The target, a fimbrial-type adhesion domain-containing protein from Enterobacterales: MFIRSWLYIAIGVIPILAHAQTGNITPGSLSMKGELIEAACVIDPLYREQWIEFGNISARDIAQGSGVLLTKNFNIKLTGCALASVIKPGSYYHSANVTFTGIPDSSDNQLLAIDGEARGFAIQLADTHGEILTLGKNTPDYALMDGDNILNFSASLVSTGRNIRAGDFYATARFFMDYL

The starting design, a 69-residue minibinder: SRLRLLSPASNYKQELSMTNPYFEPSVEVKKKDGYYEVTITFTNLKTGVVKEVVLPAKPGDTREVTVEL

Modelled complex:
Amino acid sequence: MFIRSWLYIAIGVIPILAHAQTGNITPGSLSMKGELIEAACVIDPLYREQWIEFGNISARDIAQGSGVLLTKNFNIKLTGCALASVIKPGSYYHSANVTFTGIPDSSDNQLLAIDGEARGFAIQLADTHGEILTLGKNTPDYALMDGDNILNFSASLVSTGRNIRAGDFYATARFFMDYL
Amino acid sequence: SRLRLLSPASNYKQELSMTNPYFEPSVEVKKKDGYYEVTITFTNLKTGVVKEVVLPAKPGDTREVTVEL
């Protein structure tokens, strides 16, 4: 007459929500210098955020051995352009330029860096006049008319001269208008 | 594979310096009586952490903001 009762203490496992960000969490910094301007135009809302699709970069594209693998055209639509300045009465705007910014390629600071699986490439921006656009610098001035205006550009995937790896990539560029 | 092209606002120029490609600023400009209100939202897309800064401004004003994300 000895019944061994195993007293099983059911420890209720409260699922600890693992919101603790340990390992690989490195505090970073972001610094922004910004300027409010008088905009002669409104950037069309559909053109304030665009996605330019390059698709997958295949081994065949790489095997062709070109310095420029793929070029995609894009544009910026400006609407409601009113060239008479409100802030400076009697003054008129005649042109606009664009500044493209982003993380530069480590080997060439004029080029936009890519991220992801693909390696050995970067993005080159150009206008329709053949001007290669440098990150952080104004483009040439483009003439404006009252009403709607369209600015045309291209983005090219170019070899940086490093070891090439096919795959997907992602890149981000920001752009800002100046009116003159 | 794709390029994202973005302008934060029609009337706000910006220059960014950041240590992490997952940081995303966005800017909203509202006209107030006699000034503009600039709302800058900084998002870490990897962690979801968000910080917001609200600044009064006039055309021609330059501001510099530094945040940790």
């Amino acid at each position: 007459m000895f019944i061994r009762s195993w007293l099983y203490i059911a420890i209720g496992v409260i699922p600890i929500l693992a919101h603790a960000q340990t390992g690989n969490i490195t505090p970073g910094s972001l610094s922004m210098k910004g300027e409010l301007i008088e905009a002669a135009c409104v950037i069309d809302p559909l053109y304030r955020e665009q996605w330019i699709e390059f698709g997958n970069i295949s081994a065949r594209d790489i095997a062709q051995g070109s310095g420029v693998l793929l070029t995609k055209n894009f544009n910026i639509k400006l609407t409601g352009c009113a060239l008479a300045s409100v802030i400076k009465p009697g003054s008129y705007y005649h042109s606009a330029n664009v500044t493209f910014t982003g993380i530069p390629d480590s080997s060439d600071n004029q080029l936009l860096a890519i991220d992801g699986e693909a390696r050995g490439f970067a993005i080159q921006l150009a206008d329709t006049h053949g001007e290669i656009l440098t990150l952080g610098k104004n483009t040439p001035d483009y003439a404006l008319m009252d009403g709607d205006n369209i600015l045309n550009f291209s983005a090219s995937l170019v070899s940086t001269g490093r070891n090439i790896r096919a795959g997907d990539f992602y890149a981000t560029a920001r752009f800002f208008m100046d009116y003159l | 594979s794709r390029l994202r092209l973005l302008s934060p606002a029609s009337n706000y120029k910006q220059e960014l310096s950041m240590t992490n490609p997952y940081f995303e600023p966005s800017v909203e400009v509202k006209k107030k009586d006699g000034y503009y209100e600039v709302t800058i939202t900084f998002t870490n897309l990897k962690t979801g952490v968000v910080k917001e800064v609200v600044l009064p401004a006039k055309p021609g004003d330059t501001r510099e903001v530094t945040v940790e994300l």

The site consisted mostly of target strands. The binder's first strand lay between target stretches Arg48 to Gly55 and Phe169 to Phe175, pairing with both through backbone hydrogen bonds. Its second and sixth strands flanked target Gly28 to Ile37, where Leu30, Met32 and Leu36 offered hydrophobic surface.

All structures and effects described here were computed, not measured. Each variant was built on, and compared with, the best design up to that point, called the reference.

## Variant 1: S7T

S7T had no predicted effect on binding. In the loop after the binder's first strand, threonine kept serine's hydrogen bond to the backbone of target Phe175. It added packing against target Arg48 but lost a hydrogen bond to that residue, apparently an even trade. Ser7 stayed.

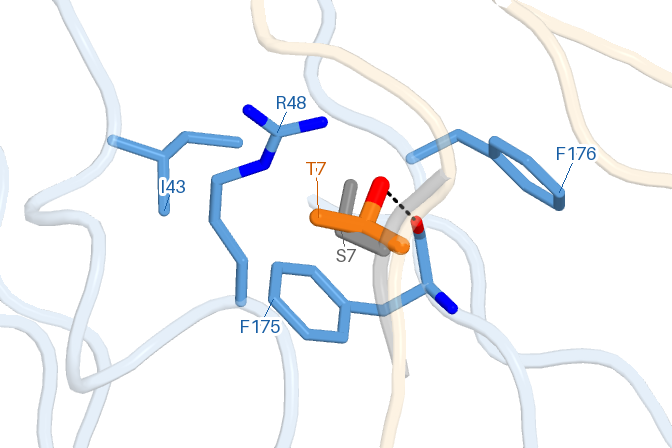
S7T beside target Arg48 and Phe175, with the old side chain in gray, the new one in orange and target residues in blue. Each close-up shows one of several predicted models, with close polar atoms joined by dashes; the text counts only contacts that most of the models share.

## Variant 2: A57M

Introducing A57M raised the binder's predicted affinity. Both alanine and methionine touched target Leu36 from the fifth strand, but the longer, flexible side chain probably fitted the leucine more closely. Contacts also shifted elsewhere, with binder Tyr12 exchanging target Leu36 for Phe176, so the benefit may not have been purely local. This variant became the reference.

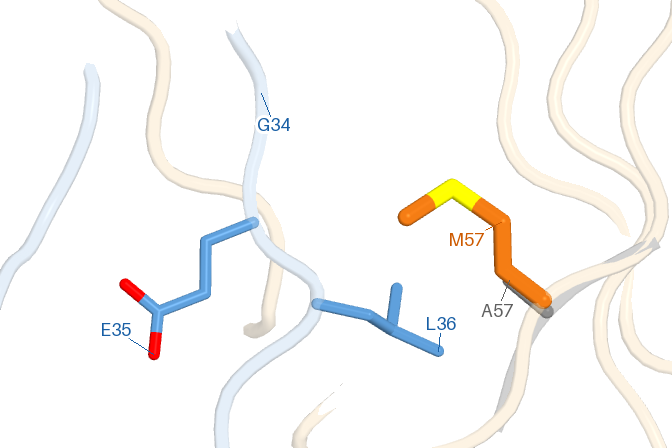
A57M near target Gly34, Glu35 and Leu36, with the old binder superimposed on the new pose.

## Variant 3: S1Q

The computed verdict on S1Q was neutral. At the binder's N-terminus, serine had hydrogen-bonded to the backbones of target Gly55 and Phe169. Glutamine reached target Asn56 and Asp168 instead, seemingly replacing those bonds with others of similar worth. The swap was dropped.

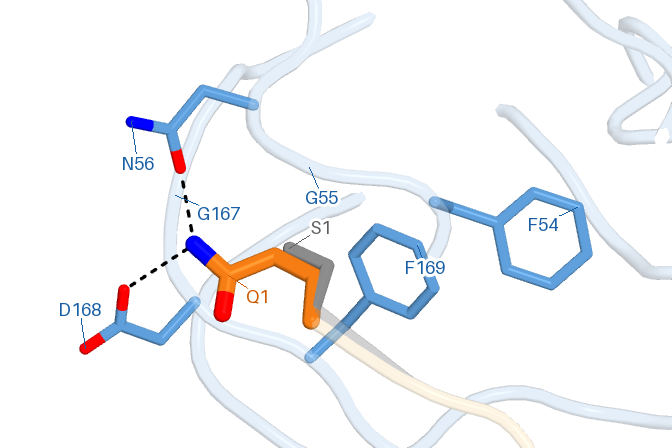
S1Q among target Gly55, Asn56, Asp168 and Phe169.

## Variant 4: Q14Y

Q14Y was strongly favorable for predicted binding. Glutamine in the binder's second strand had rested against target Met32 and Phe176. Tyrosine retained both contacts and added packing and a hydrogen bond with target Arg174, although binder Glu24 lost its salt bridge to that arginine. An aromatic ring tipped with a hydroxyl plausibly suited this mixed patch, covering nonpolar surface while offering a polar partner. Tyr14 joined Met57 in the reference.

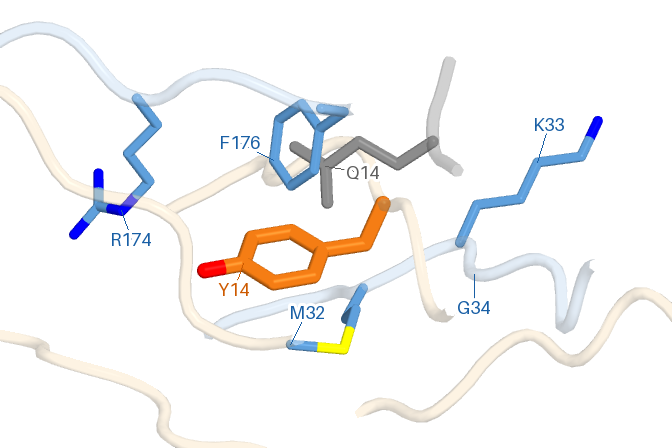
Q14Y with target Met32, Arg174 and Phe176.

## Variant 5: R4K

With R4K, the binder kept its modelled affinity. Lysine preserved the first strand's backbone pairing and its packing against target Trp51 and Thr172, while the salt bridge to target Glu49 became a simple contact. That bridge therefore seemed dispensable, at least with a positive charge still present. Arg4 remained.

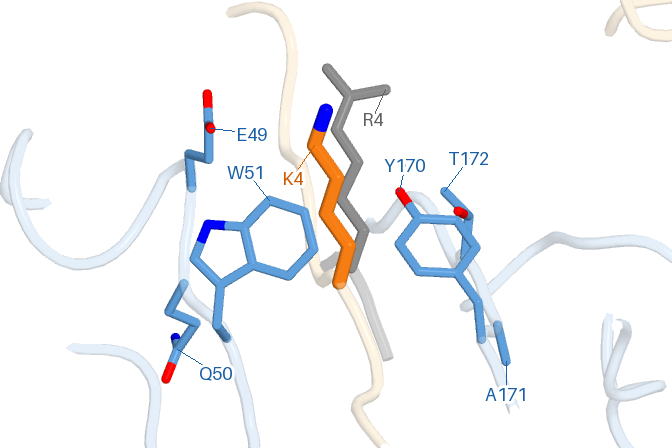
R4K next to target Glu49, Trp51 and Thr172.

## Variant 6: A9P + P59I

A9P + P59I came out as a predicted gain. Both swaps lay in binder loops. Position 9 only grazed the target before and after, though proline could have stiffened its loop. At position 59, isoleucine kept contact with target Ile87 and exchanged Leu36 for Ile37 and Glu38, perhaps fitting that surface better. Neither swap was tested alone, so the credit could not be divided. Both entered the reference.

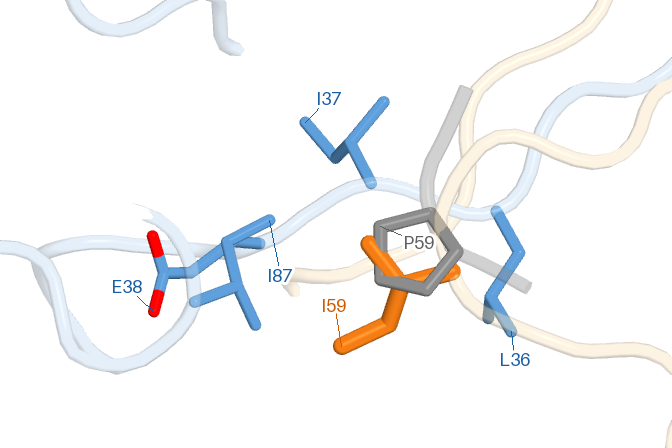
P59I alongside target Leu36, Ile37, Glu38 and Ile87.

## Variant 7: V54E

V54E made no appreciable difference to computed binding. Neither valine nor glutamate at this fifth-strand position made lasting contact with the target, which probably explained why a new charge was tolerated. The reference was unchanged.

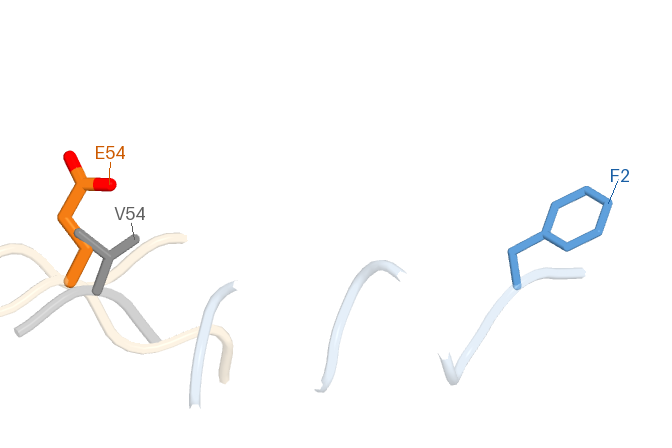
V54E shown with target Phe2.

## Variant 8: R4E + N11A

Introducing R4E + N11A lowered the expected affinity. Glutamate in the first strand gained a hydrogen bond to target Tyr170 but lost the salt bridge to target Glu49, and may have been repelled by that like charge. Alanine at loop position 11 kept the backbone bond to target Ile37 but lost contact with Leu36. Either swap, or both, could have caused the decline, and neither was kept.

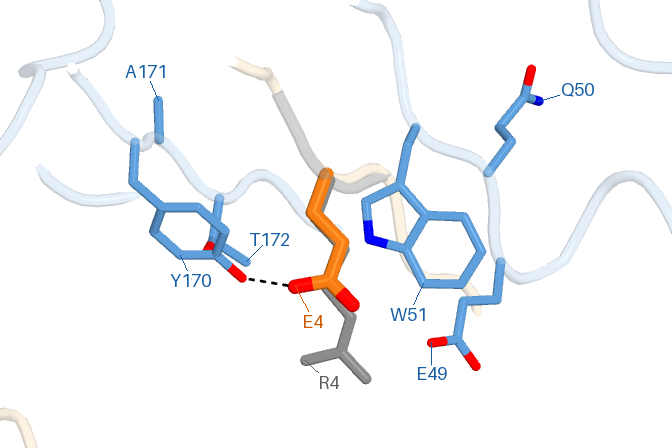
R4E near target Glu49, Trp51 and Tyr170.

## Variant 9: N11E

For N11E, the prediction was neutral. Like alanine, glutamate in this loop gave up packing against target Leu36 while holding the backbone bond to Ile37. That suggested the charge reversal at binder position 4 had been the costlier part of the previous pair, though it did not prove it. Asn11 stayed.

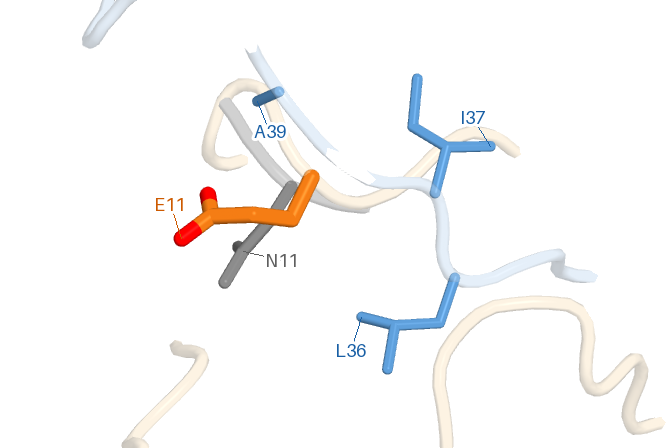
N11E beside target Leu36, Ile37 and Ala39.

## Variant 10: S17N

S17N had no effect on modelled binding. This second-strand residue paired with target Ser31 through its backbone, which asparagine could do just as serine had. The swap was not carried forward.

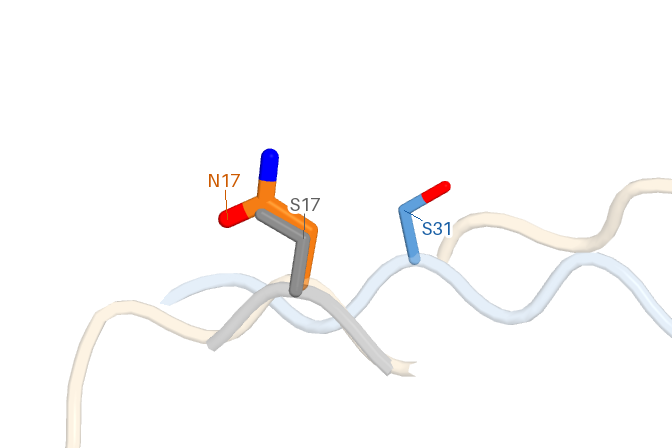
S17N with target Ser31.

## Variant 11: E68M

Putting E68M into the binder left its predicted affinity about level. Glutamate in the sixth strand had scarcely reached the target, whereas methionine lay against target Pro27, Gly28 and Ser29. These small residues at the edge of the site may have offered too little surface to bury. Glu68 was retained.

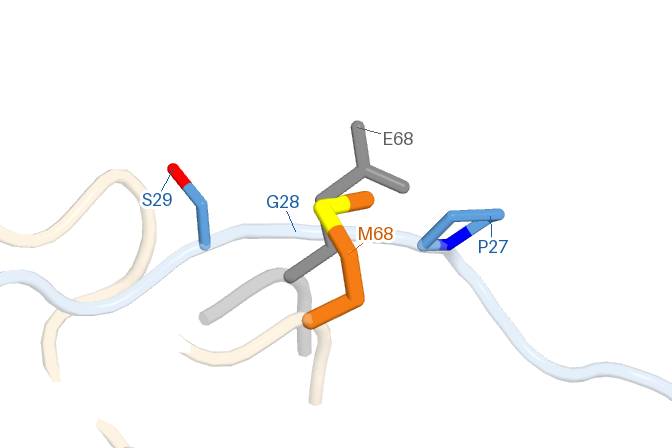
E68M by target Pro27, Gly28 and Ser29.

## Variant 12: T66S

T66S drew a neutral computed verdict. Serine preserved this sixth-strand position's hydrogen bond to target Ser31 but lost the packing against it, suggesting that threonine's methyl group contributed little. The reference stood.

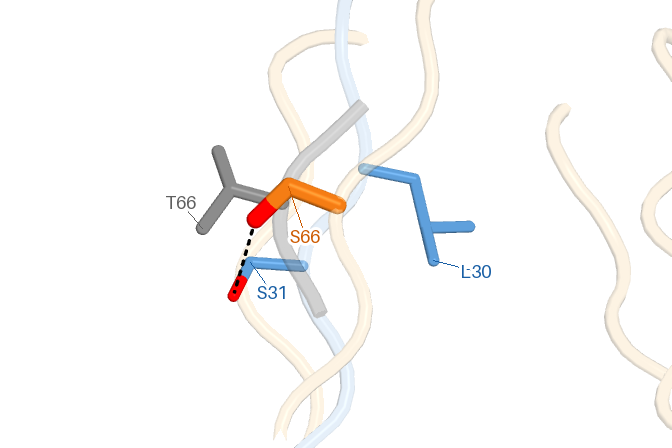
T66S near target Leu30 and Ser31.

## Variant 13: S1K

S1K was predicted to be neither favorable nor unfavorable. The terminal lysine lost serine's side-chain hydrogen bonds to target Gly55, Asp168 and Phe169, but bonded to Asn56 and paired with the Phe169 backbone. As with glutamine, alternative polar contacts appeared to compensate. Ser1 remained.

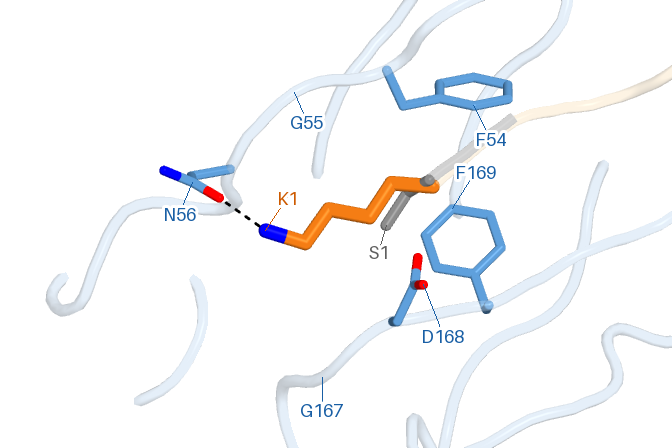
S1K among target Phe54, Asn56, Asp168 and Phe169.

## Variant 14: E52Y + T66M

The binder held its expected affinity with E52Y + T66M. In the fifth strand, tyrosine touched target Ala10, where glutamate had had no consistent partner. In the sixth, methionine still lay against target Ser31 but lost the hydrogen bond. The effects may have been small or may have cancelled, and the pair was set aside.

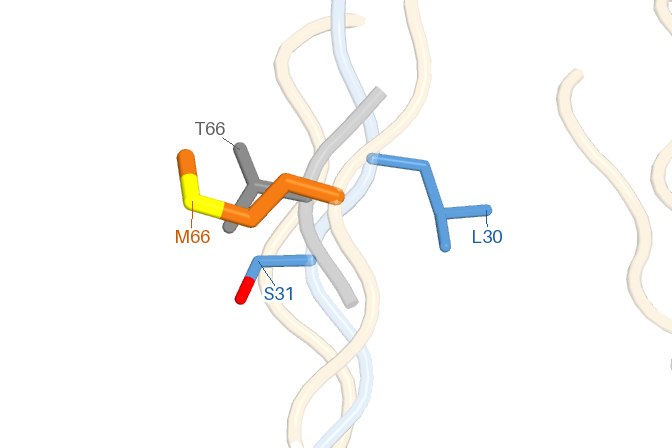
T66M beside target Leu30 and Ser31.

## Variant 15: L3A

The modelled verdict on L3A was neutral. Leucine in the first strand had packed against target Ile52, Ile123, Ala171 and Thr172. Alanine kept only the Ala171 contact and the backbone bond to Ile52. Removing so much hydrophobic packing would usually be costly, and the contacts did not explain the tolerance. Leu3 stayed.

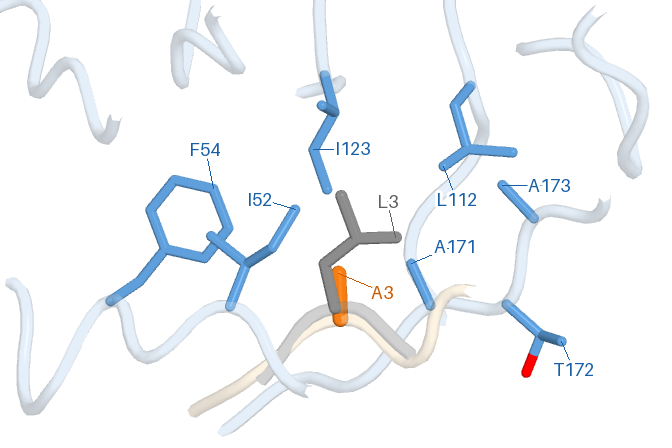
L3A with target Ile52, Ile123, Ala171 and Thr172.

## The final design and what the predictions favored

The best design carried A9P + Q14Y + A57M + P59I. It ranked far above the start in predicted binding, and its interface was modelled with confidence.

Its sequence: SRLRLLSPPSNYKYELSMTNPYFEPSVEVKKKDGYYEVTITFTNLKTGVVKEVVLPMKIGDTREVTVEL

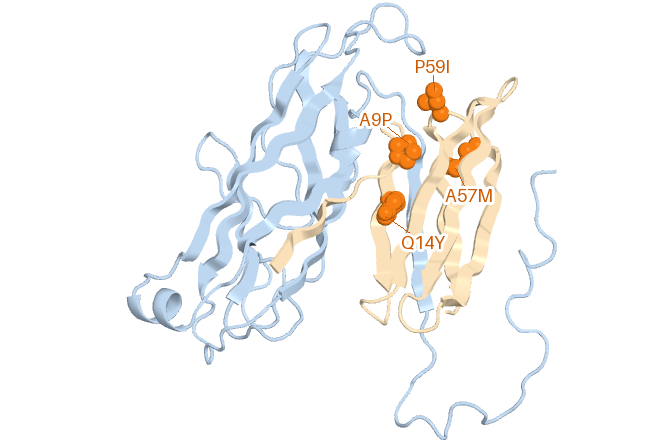
The final complex, with the target in pale blue, the binder in pale orange and side chains that differ from the start as orange spheres.

The predictions favored a binder built on backbone pairing through its first, second and sixth strands. Around that framework, binder Leu5 met target Phe74, Phe100 and Phe175, binder Phe23 and Phe42 covered target Leu30, and binder Lys13 formed salt bridges with target Glu35 and Asp178. These positions were never varied, so their importance was inferred from contacts alone.

The clearest preference was for tyrosine at binder position 14, an aromatic, hydrogen-bonding side chain against target Met32, Arg174 and Phe176. The predictions also favored a longer hydrophobic side chain, methionine, at position 57 beside target Leu36, and binder Pro9 and Ile59 as a pair. Binder positions 1, 3, 7, 17, 54, 66 and 68 tolerated the swaps tried without benefiting. The combination to avoid was glutamate at position 4 with alanine at 11, and the safer predicted choice was to keep arginine or lysine at position 4, facing target Glu49.